# Mutations in an antibody Fv modelled against a DUF3127 protein

The target is a DUF3127 domain-containing protein from a Saprospiraceae bacterium.

Target sequence: MSSFQISGKLTKIYPVETKGNNFQTQEFVLETQERYPQFVKFQLTQEMCGTIDKYNEGDQLNVSFNIRGREWQGKYFNNLSAWKIENSATSTPAGQSMLAEENLNQISPDDDLPF

Starting Fv, numbered sequentially along each chain: VH: QVQLVQSGAEVKKPGSSVKVSCKASGGSIENHVISWVRQAPGQGLEWMGWILLIGDKTNYAQKFQGRVIITADESSNTAYMELNSLKSEDTAVYYCAKKLRESDDDPFYSGNLPLDIWGQGTMVTVSS VL: DIVLTQTPLSLPVSLGDQASISCRSSQSLTSYDGDSDLHWYLQKPGQSPKLLIYKGSNRYSGVPDRFSGSGSGTDFTLKISRVEAEDLGVYFCSQYNGGKTITFGAGTKLELK

Structure prediction before any mutation:
């Protein structure tokens, strides 16, 4: 199965919702462990709904997901479709090493966040 | 590509339990939804429940809630259905079946796809 | 639970006939994407059910083109344009709802008259 993976702190669990007659979804949010944390929303669908509920806000999780996109009336929509959720074995997120590999004795000022 | 092979026929007494196995080959059971469906002699098909091992989740038909336990073991690539407190009415062929996966979808995202691959069935006879 | 009502329960035919089997649902089976969450299986004597048609009208791999599915909402039809001996058996319609239940129609026996 082709997939992506990210680690983060579970910050929000939304209730299961039914869309149309027969389609259940549930969303949840991870906060990444980067210098500028990102709040990444994931979607569970159908049989995966409810699987996030055994975790608590604040838990460190690894989430495996696919990128799902669709076109509707000339607009494009993306979802991060989670298909595996597990406790993180460590607190070291993958993104931390990418940010920390510069010459560390002279920490450069951050760029401003874009708006 | 996924194939499902079930354990052999069983004869049981009322009040006992049965555990039927369903071994997968040609793919991992972990990321498939596996359902159990039974068929009494001369009767129609009756869904009992499903398991999604990667999500650590089961779902049971209300009729069987409290009597059925569906499990799976990734290391042996095998799903199991255990039915307790057997009655003569539980005499049936028991099937395992997997949910269809489209080539770019997983079974959890593409909605309500059917059961495409079925095991050969396991006859369970409950008699005194 | 969603109830599926198949008619007829028995359908006697001659080889080469057209056959038509109806399935009615107690609730709409229209998915949010516009397809129907209704599927058709054939079970021959002594065999497991085999998938024929899924999502209302899609033929499963290896299914001959003499089989077709149609309908929407609550009313669905399976047609066989020219019945062959290998088509004899019991046909089931089914709905799949991953958030709720899976149910089956009572079956239609296609048999020689």
């Amino acid at each position: 199965m082709s997939s992506f993976q990210i680690s983060g702190k579970l910050t929000k669990i939304y209730p299961v919702e039914t869309k149309g007659n027969n389609f259940q979804t549930q969303e949840f949010v991870l906060e990444t462990q980067e210098r500028y944390p990102q709040f990444v929303k994931f979607q569970l669908t159908q049989e995966m709904c409810g699987t996030i509920d055994k975790y608590n806000e604040g838990d460190q999780l690894n989430v495996s997901f696919n990128i799902r996109g669709r076109e509707w009336q000339g607009k494009y929509f993306n979802n991060l479709s989670a298909w595996k959720i597990e406790n993180s074995a460590t607190s070291t997120p993958a993104g931390q090493s990418m940010l920390a590999e510069e010459n560390l004795n002279q920490i450069s000022p951050d760029d401003d966040l874009p708006f | 590509q996924v194939q499902l092979v079930q354990s052999g026929a069983e004869v049981k007494k009322p009040g006992s339990s049965v555990k039927v196995s369903c071994k997968a080959s040609g793919g991992s059971i972990e990321n498939h939804v596996i359902s159990w469906v039974r068929q009494a002699p001369g009767q129609g098909l009756e869904w009992m429940g499903w398991i999604l091992l990667i999500g650590d989740k089961t779902n049971y038909a209300q009729k069987f809630q409290g009597r059925v336990i569906i499990t799976a073991d990734e290391s042996s690539n095998t799903a199991y259905m255990e039915l307790n407190s057997l009655k003569s009415e539980d005499t049936a062929v028991y099937y395992c079946a997997k949910k269809l996966r489209e080539s770019d979808d997983d079974p959890f995202y593409s909605g309500n796809l059917p059961l495409d691959i079925w095991g050969q069935g396991t006859m369970v006879t409950v008699s005194s | 639970d969603i109830v599926l009502t198949q008619t007829p329960l028995s359908l006697p035919v001659s080889l080469g006939d057209q056959a038509s089997i109806s399935c009615r649902s107690s609730q709409s089976l229209t998915s949010y994407d516009g397809d129907s969450d209704l599927h058709w299986y054939l079970q021959k004597p002594g065999q497991s059910p085999k998938l024929l048609i899924y999502k209302g009208s899609n033929r499963y791999s290896g299914v001959p083109d003499r089989f077709s599915g149609s309908g929407s909402g609550t009313d669905f039809t399976l047609k066989i344009s020219r019945v062959e001996a290998e088509d004899l058996g019991v046909y089931f319609c089914s709905q799949y709802n991953g958030g709720k239940t899976i149910t089956f129609g009572a079956g239609t026996k296609l048999e020689l008259k």

All structures and changes in binding come from computation, not measurement.

## VH Lys109 and VL Pro99

Lysine in place of VH Tyr109, with proline in place of VL Gly99, is predicted to be strongly deleterious, so the starting Fv remains the baseline. The tyrosine lies against target Arg68, and the glycine grazes target Gln24 and Gln46. The variant cannot be placed reliably. Charge repulsion from the arginine or a stiffened loop could be responsible.

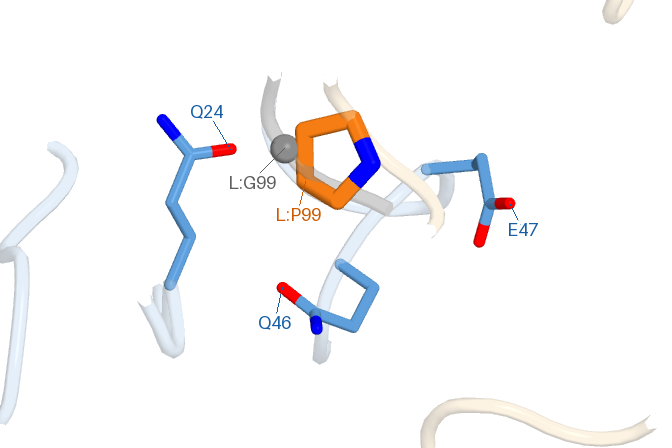
Proline in place of VL Gly99 near target Gln24, Gln46 and Glu47, with the old residue gray, the new orange and the target blue. Throughout, dashed lines are the polar contacts of just the one model drawn; the description keeps to bonds found in a majority of the models.

## VH Thr111

Threonine in place of VH Gly111 is predicted to be neutral and is not kept. It rests against target Phe23 and Gln46, which glycine only brushes, but the closer contact brings no evident advantage.

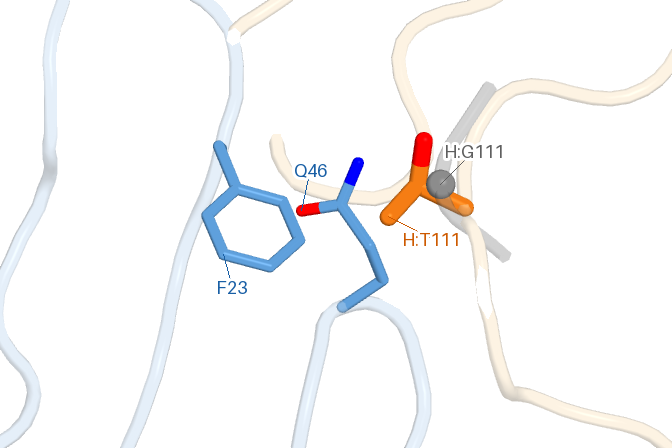
Threonine in place of VH Gly111, with target Phe23 and Gln46.

## VH Gln105

With glutamine in place of VH Asp105, the modelled interaction is essentially unchanged, and the baseline stays. Neither residue engages the target consistently. The pose shifts, however, and VH Phe108 loses its backbone hydrogen bond to target Thr45 while VH Tyr109 leaves target Arg68, apparently at little net cost.

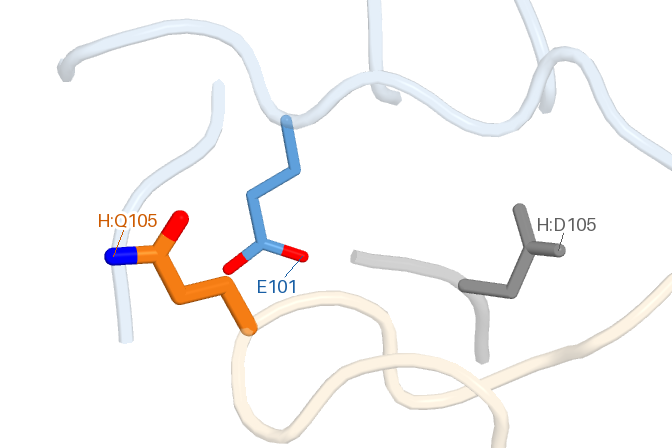
Glutamine in place of VH Asp105, with target Glu101 and the old binder superimposed on the new pose.

## VH Thr108

Threonine in place of VH Phe108 is predicted to be beneficial and enters the baseline. Phenylalanine lies against target Met48 and Trp83 and hydrogen-bonds through its backbone to target Thr45. Threonine bonds to the Thr45 backbone and contacts target Glu47 and Met48, while VH Asp105 and Asp106 settle against target Trp83. A small hydroxyl-bearing side chain may suit this spot by pairing with the target backbone and leaving its neighbours room.

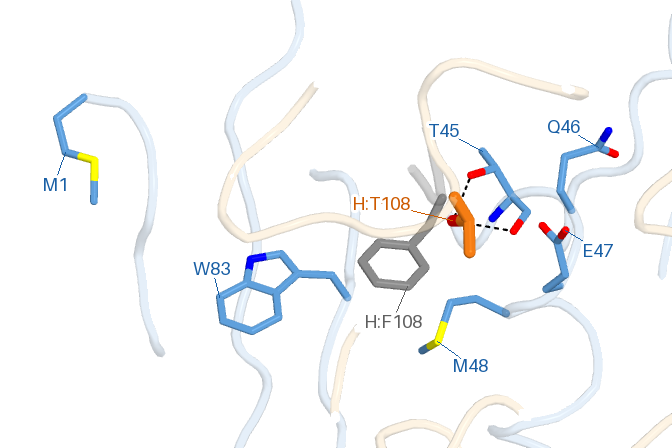
Threonine in place of VH Phe108, with target Thr45, Glu47, Met48 and Trp83.

## VH Leu31, VH Val54 and VL Ala98

With leucine in place of VH Asn31, valine in place of VH Ile54 and alanine in place of VL Gly98, the modelled interface improves. All three are carried forward.

Leucine offers target Trp83 a nonpolar surface where asparagine has no stable contact. Valine keeps isoleucine's contact with target Lys84 but gives up the tryptophan. Alanine fits against target Gln46 and Glu47, which glycine scarcely reaches. Elsewhere, VH Glu30 gains a salt bridge to target Lys84, and the VL Thr30 backbone bonds to target Asn22. No single mutation can be credited.

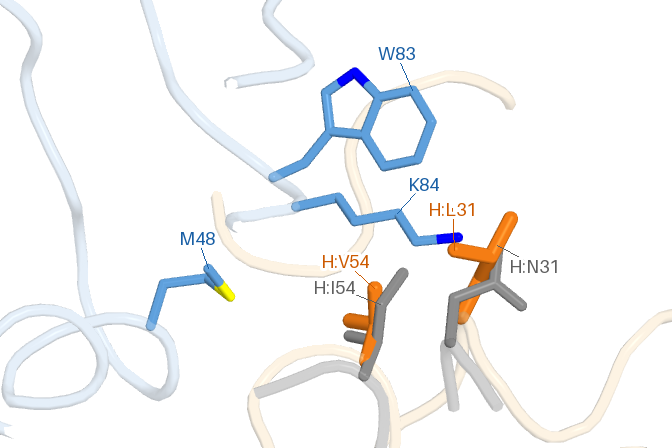
Valine in place of VH Ile54 and leucine in place of VH Asn31, with target Met48, Trp83 and Lys84.

## VL Met100

Methionine in place of VL Lys100 is predicted to be harmful and is dropped. Lysine only skims target Asn21, whereas methionine presses against target Gln46 and Glu47. VL Ala98 trades target Gln46 for Asn22, the VL Thr30 backbone bond moves to target Asn21, and VL Asp37 loses its bond to target Asn22. A hydrophobic side chain on this polar patch seems to disturb the surrounding network.

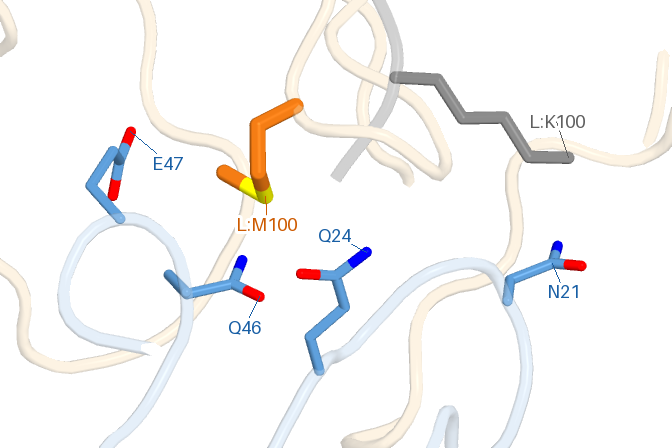
Methionine in place of VL Lys100, with target Asn21, Gln24, Gln46 and Glu47.

## VL Ile30, Ser35 and Met100

This variant has isoleucine in place of VL Thr30, serine in place of VL Asp35 and methionine in place of VL Lys100. The modelled interaction gets weaker, and the baseline stands. Isoleucine's backbone bonds to target Asn21 instead of Asn22, and VL position 35 has no lasting contact either way. Methionine lies on target Gln24, Gln46 and Glu47. Again VL Ala98 parts from target Gln46, and VL Asp37 loses its bond to target Asn22.

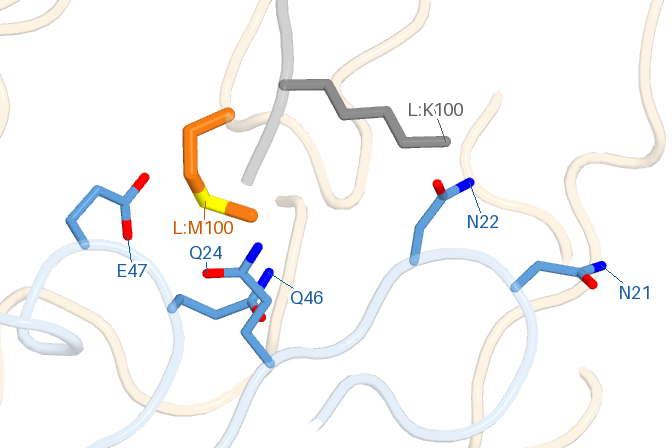
Methionine in place of VL Lys100, with target Asn21, Asn22, Gln24, Gln46 and Glu47.

## VL Ile30 and Met100

Isoleucine in place of VL Thr30, together with methionine in place of VL Lys100, is predicted to be very harmful and is discarded. The backbone bond from VL position 30 to target Asn22 fades to a light touch. Methionine occupies the same polar patch, VL Ala98 loses target Gln46 and Glu47, and VL Tyr32 loses target Lys19.

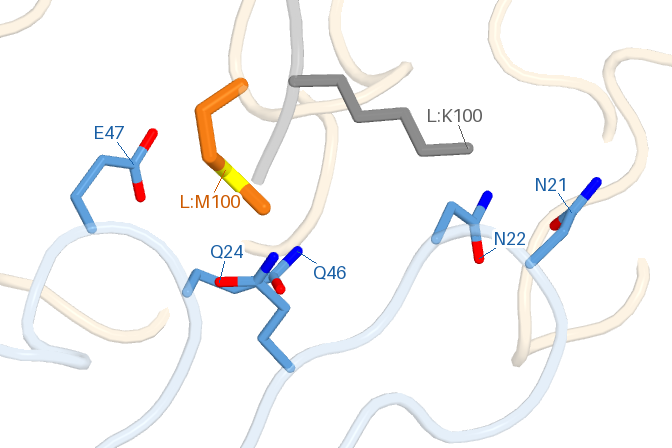
Methionine in place of VL Lys100 among target Asn21, Asn22, Gln24, Gln46 and Glu47.

## VL Gly31 and Met100

With glycine in place of VL Ser31 and methionine in place of VL Lys100, the modelled interface deteriorates, and neither is kept. Glycine, like serine, hardly meets target Asn22. As in every variant carrying this methionine, it takes up target Gln46 while VL Ala98 loses it, and the backbone bond from VL position 30 to target Asn22 disappears. Methionine is therefore the likely cause.

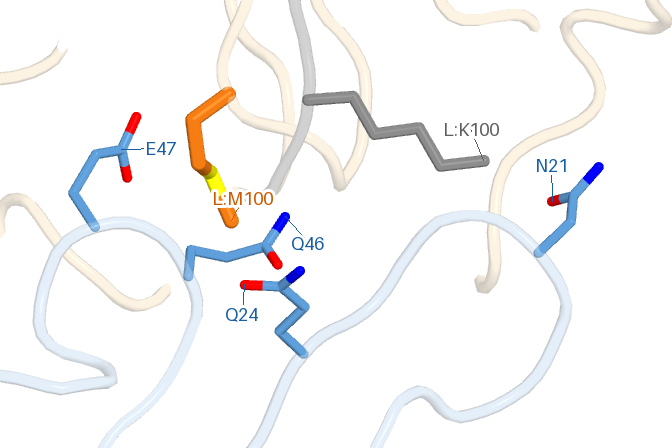
Methionine in place of VL Lys100 beside target Asn21, Gln24, Gln46 and Glu47.

## VL Ile30

Alone, isoleucine in place of VL Thr30 is predicted to be harmless, though it is not adopted. The hydrogen bond to target Asn22 survives, plausibly because it uses the binder's backbone and needs no threonine hydroxyl.

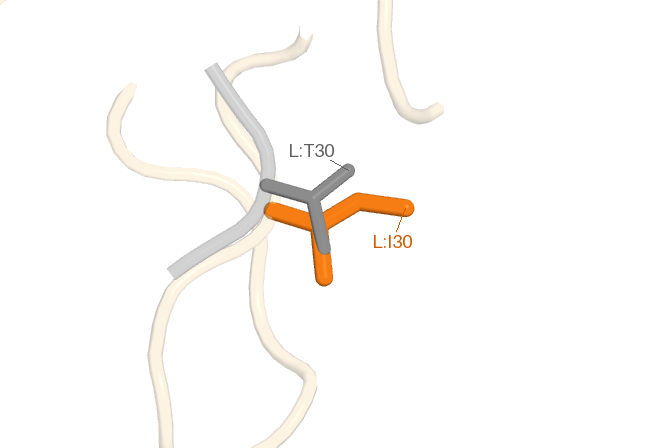
Isoleucine in place of VL Thr30, with no target residue near enough to draw.

## VH Ile112, VL Met29 and VL Arg98

Isoleucine in place of VH Asn112, methionine in place of VL Leu29 and arginine in place of VL Ala98 are together predicted to be highly deleterious. The baseline is retained.

Asparagine hydrogen-bonds to target Gln46 and the target Asn22 backbone. Isoleucine's side chain cannot, and merely rests on target Asn22 and Phe23. Arginine abandons alanine's contacts for target Asn21 and Asn22, bonding to the former's backbone, while methionine loses leucine's faint touch on the latter. Both lost polar bonds and added bulk may contribute.

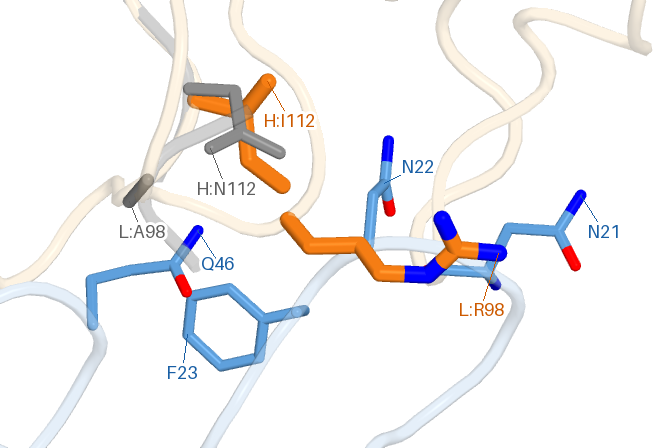
Arginine in place of VL Ala98 and isoleucine in place of VH Asn112, with target Asn21, Asn22, Phe23 and Gln46 and the old binder superimposed on the new pose.

## VL Ile30 and Gly31

Pairing isoleucine in place of VL Thr30 with glycine in place of VL Ser31 is predicted to be neutral, leaving the baseline as it is. VL position 31 still grazes target Asn22. VL position 30 loses its backbone bond to that residue, suggesting that this bond alone is not decisive.

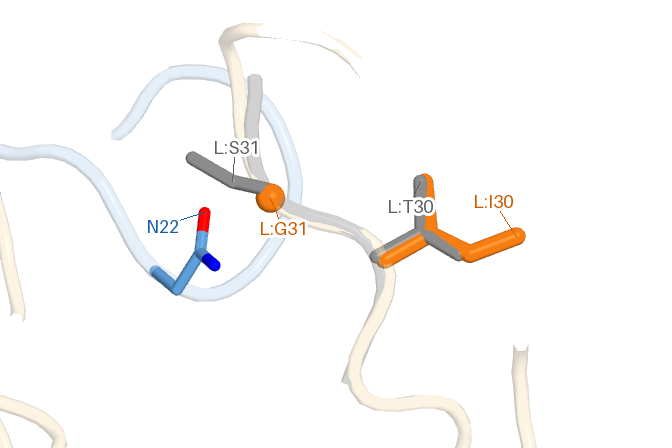
Isoleucine in place of VL Thr30 and glycine in place of VL Ser31, with target Asn22.

## VL Gly31 and Ser35

With glycine in place of VL Ser31 and serine in place of VL Asp35, the modelled interaction gets stronger, and both join the baseline. The contacts do not explain this: before and after, VL position 31 only brushes target Asn22 and VL position 35 has no consistent target partner.

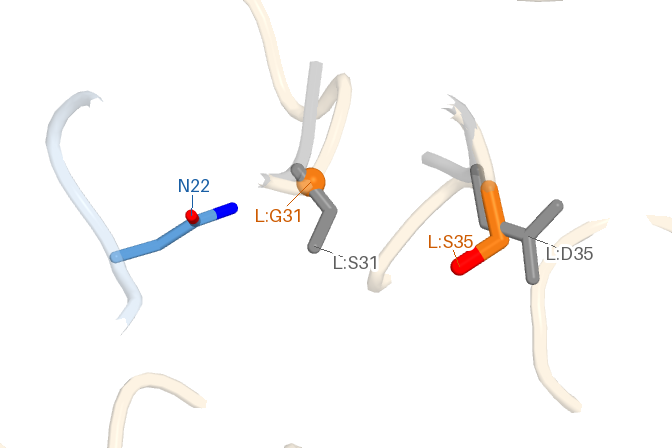
Glycine in place of VL Ser31 and serine in place of VL Asp35, with target Asn22.

## VH Leu50 and VL Asp32

Leucine in place of VH Trp50, with aspartate in place of VL Tyr32, is predicted to be deleterious and is set aside. Leucine scarcely reaches target Glu47, against which tryptophan rests. Tyrosine lies against target Lys19 and Phe23 and bonds through its backbone to target Asn22, and aspartate keeps none of this. Losing either broad aromatic surface could account for the result.

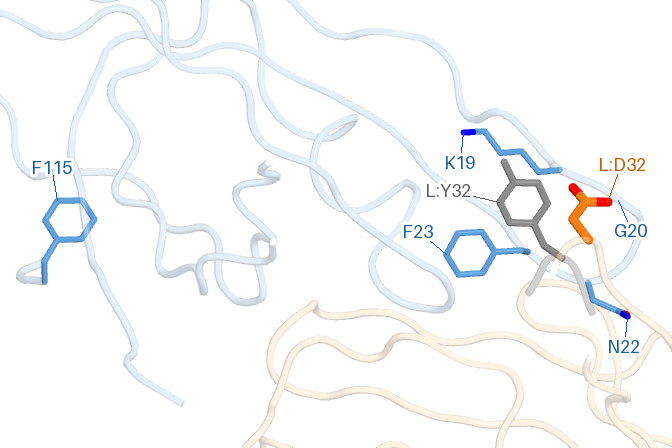
Aspartate in place of VL Tyr32, with target Lys19, Gly20, Asn22, Phe23 and Phe115.

## VL Leu31

With leucine in place of VL Gly31, the modelled interface deteriorates sharply, so glycine stays. Leucine makes fuller contact with target Asn22, but hydrogen bonds from VL Tyr32 to that residue and from VL Asn97 to the target Asn21 backbone vanish. VL Ala98 also leaves target Gln46. The bulkier side chain probably crowds a loop that accommodates glycine or serine.

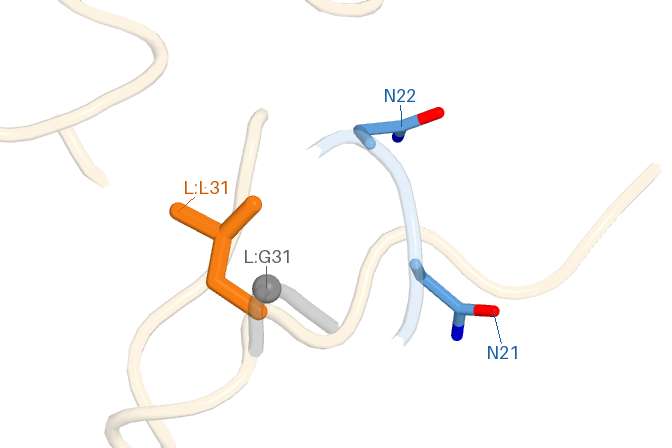
Leucine in place of VL Gly31, with target Asn21 and Asn22.

## VH Leu112 and VL Leu31

Combining leucine in place of VH Asn112 with leucine in place of VL Gly31 is predicted to be severely harmful, and neither is retained. The losses seen with VL Leu31 recur, and asparagine's hydrogen bonds give way to a marginal contact with target Gln46. Because VL Leu31 is so costly alone, the VH mutation's share is unclear.

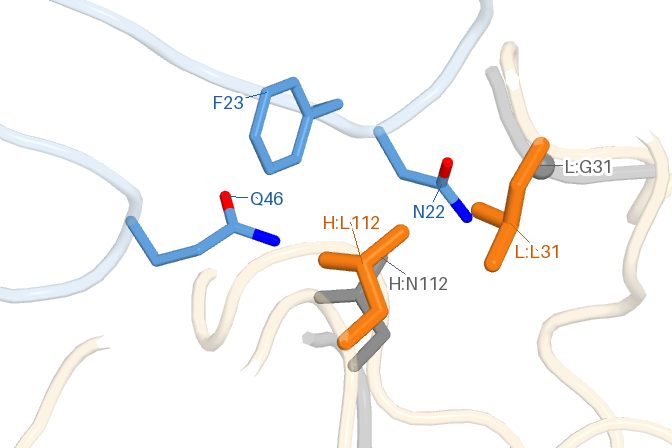
Leucine in place of both VH Asn112 and VL Gly31, with target Asn22, Phe23 and Gln46.

## The resulting Fv and what the predictions favor

The best design carries VH Leu31, Val54 and Thr108 with VL Gly31, Ser35 and Ala98. Its interface is modelled with confidence, and its predicted interaction is much stronger than that of the starting Fv.

Final sequence: VH: QVQLVQSGAEVKKPGSSVKVSCKASGGSIELHVISWVRQAPGQGLEWMGWILLVGDKTNYAQKFQGRVIITADESSNTAYMELNSLKSEDTAVYYCAKKLRESDDDPTYSGNLPLDIWGQGTMVTVSS VL: DIVLTQTPLSLPVSLGDQASISCRSSQSLTGYDGSSDLHWYLQKPGQSPKLLIYKGSNRYSGVPDRFSGSGSGTDFTLKISRVEAEDLGVYFCSQYNAGKTITFGAGTKLELK

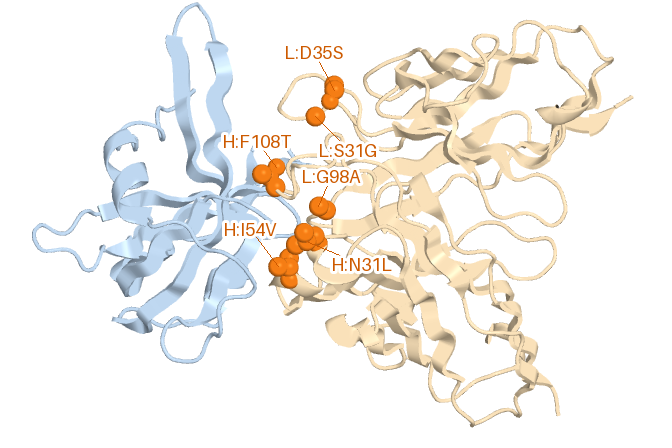
The final complex, with the target pale blue, the binder pale orange and side chains that differ from the start as orange spheres.

The predictions favor surrounding target Glu47 with a positive charge at VH Lys99, a hydrogen bond from VL Tyr96, and packing from VH Val33, Trp50 and Leu52 and the small VL Ala98. Nonpolar surfaces suit target Trp83, met by VH Leu31 and Pro107, and target Met48, met by VH Leu52 and Tyr109. At VH position 108, threonine is preferred to phenylalanine, although its own contacts are not evident in the final model. The acidic VH Glu30, Asp56 and Asp106 pair with target Lys84, Lys54 and Arg68, respectively.

Around target Asn21 and Asn22, the models favor preserving hydrogen bonds from VH Asn112, VL Asp37, VL Asn97 and the nearby VL backbone, with aromatic VL Tyr32 against target Lys19 and Phe23 and a very small residue at VL position 31. They disfavor leucine there and methionine at VL position 100, both of which gain contact while their neighbours lose it. Hydrophobic replacements for VH Asn112, arginine at VL position 98, proline at VL position 99 and removal of the rings at VH Trp50, VH Tyr109 or VL Tyr32 also look unfavorable, though each appears only alongside other mutations.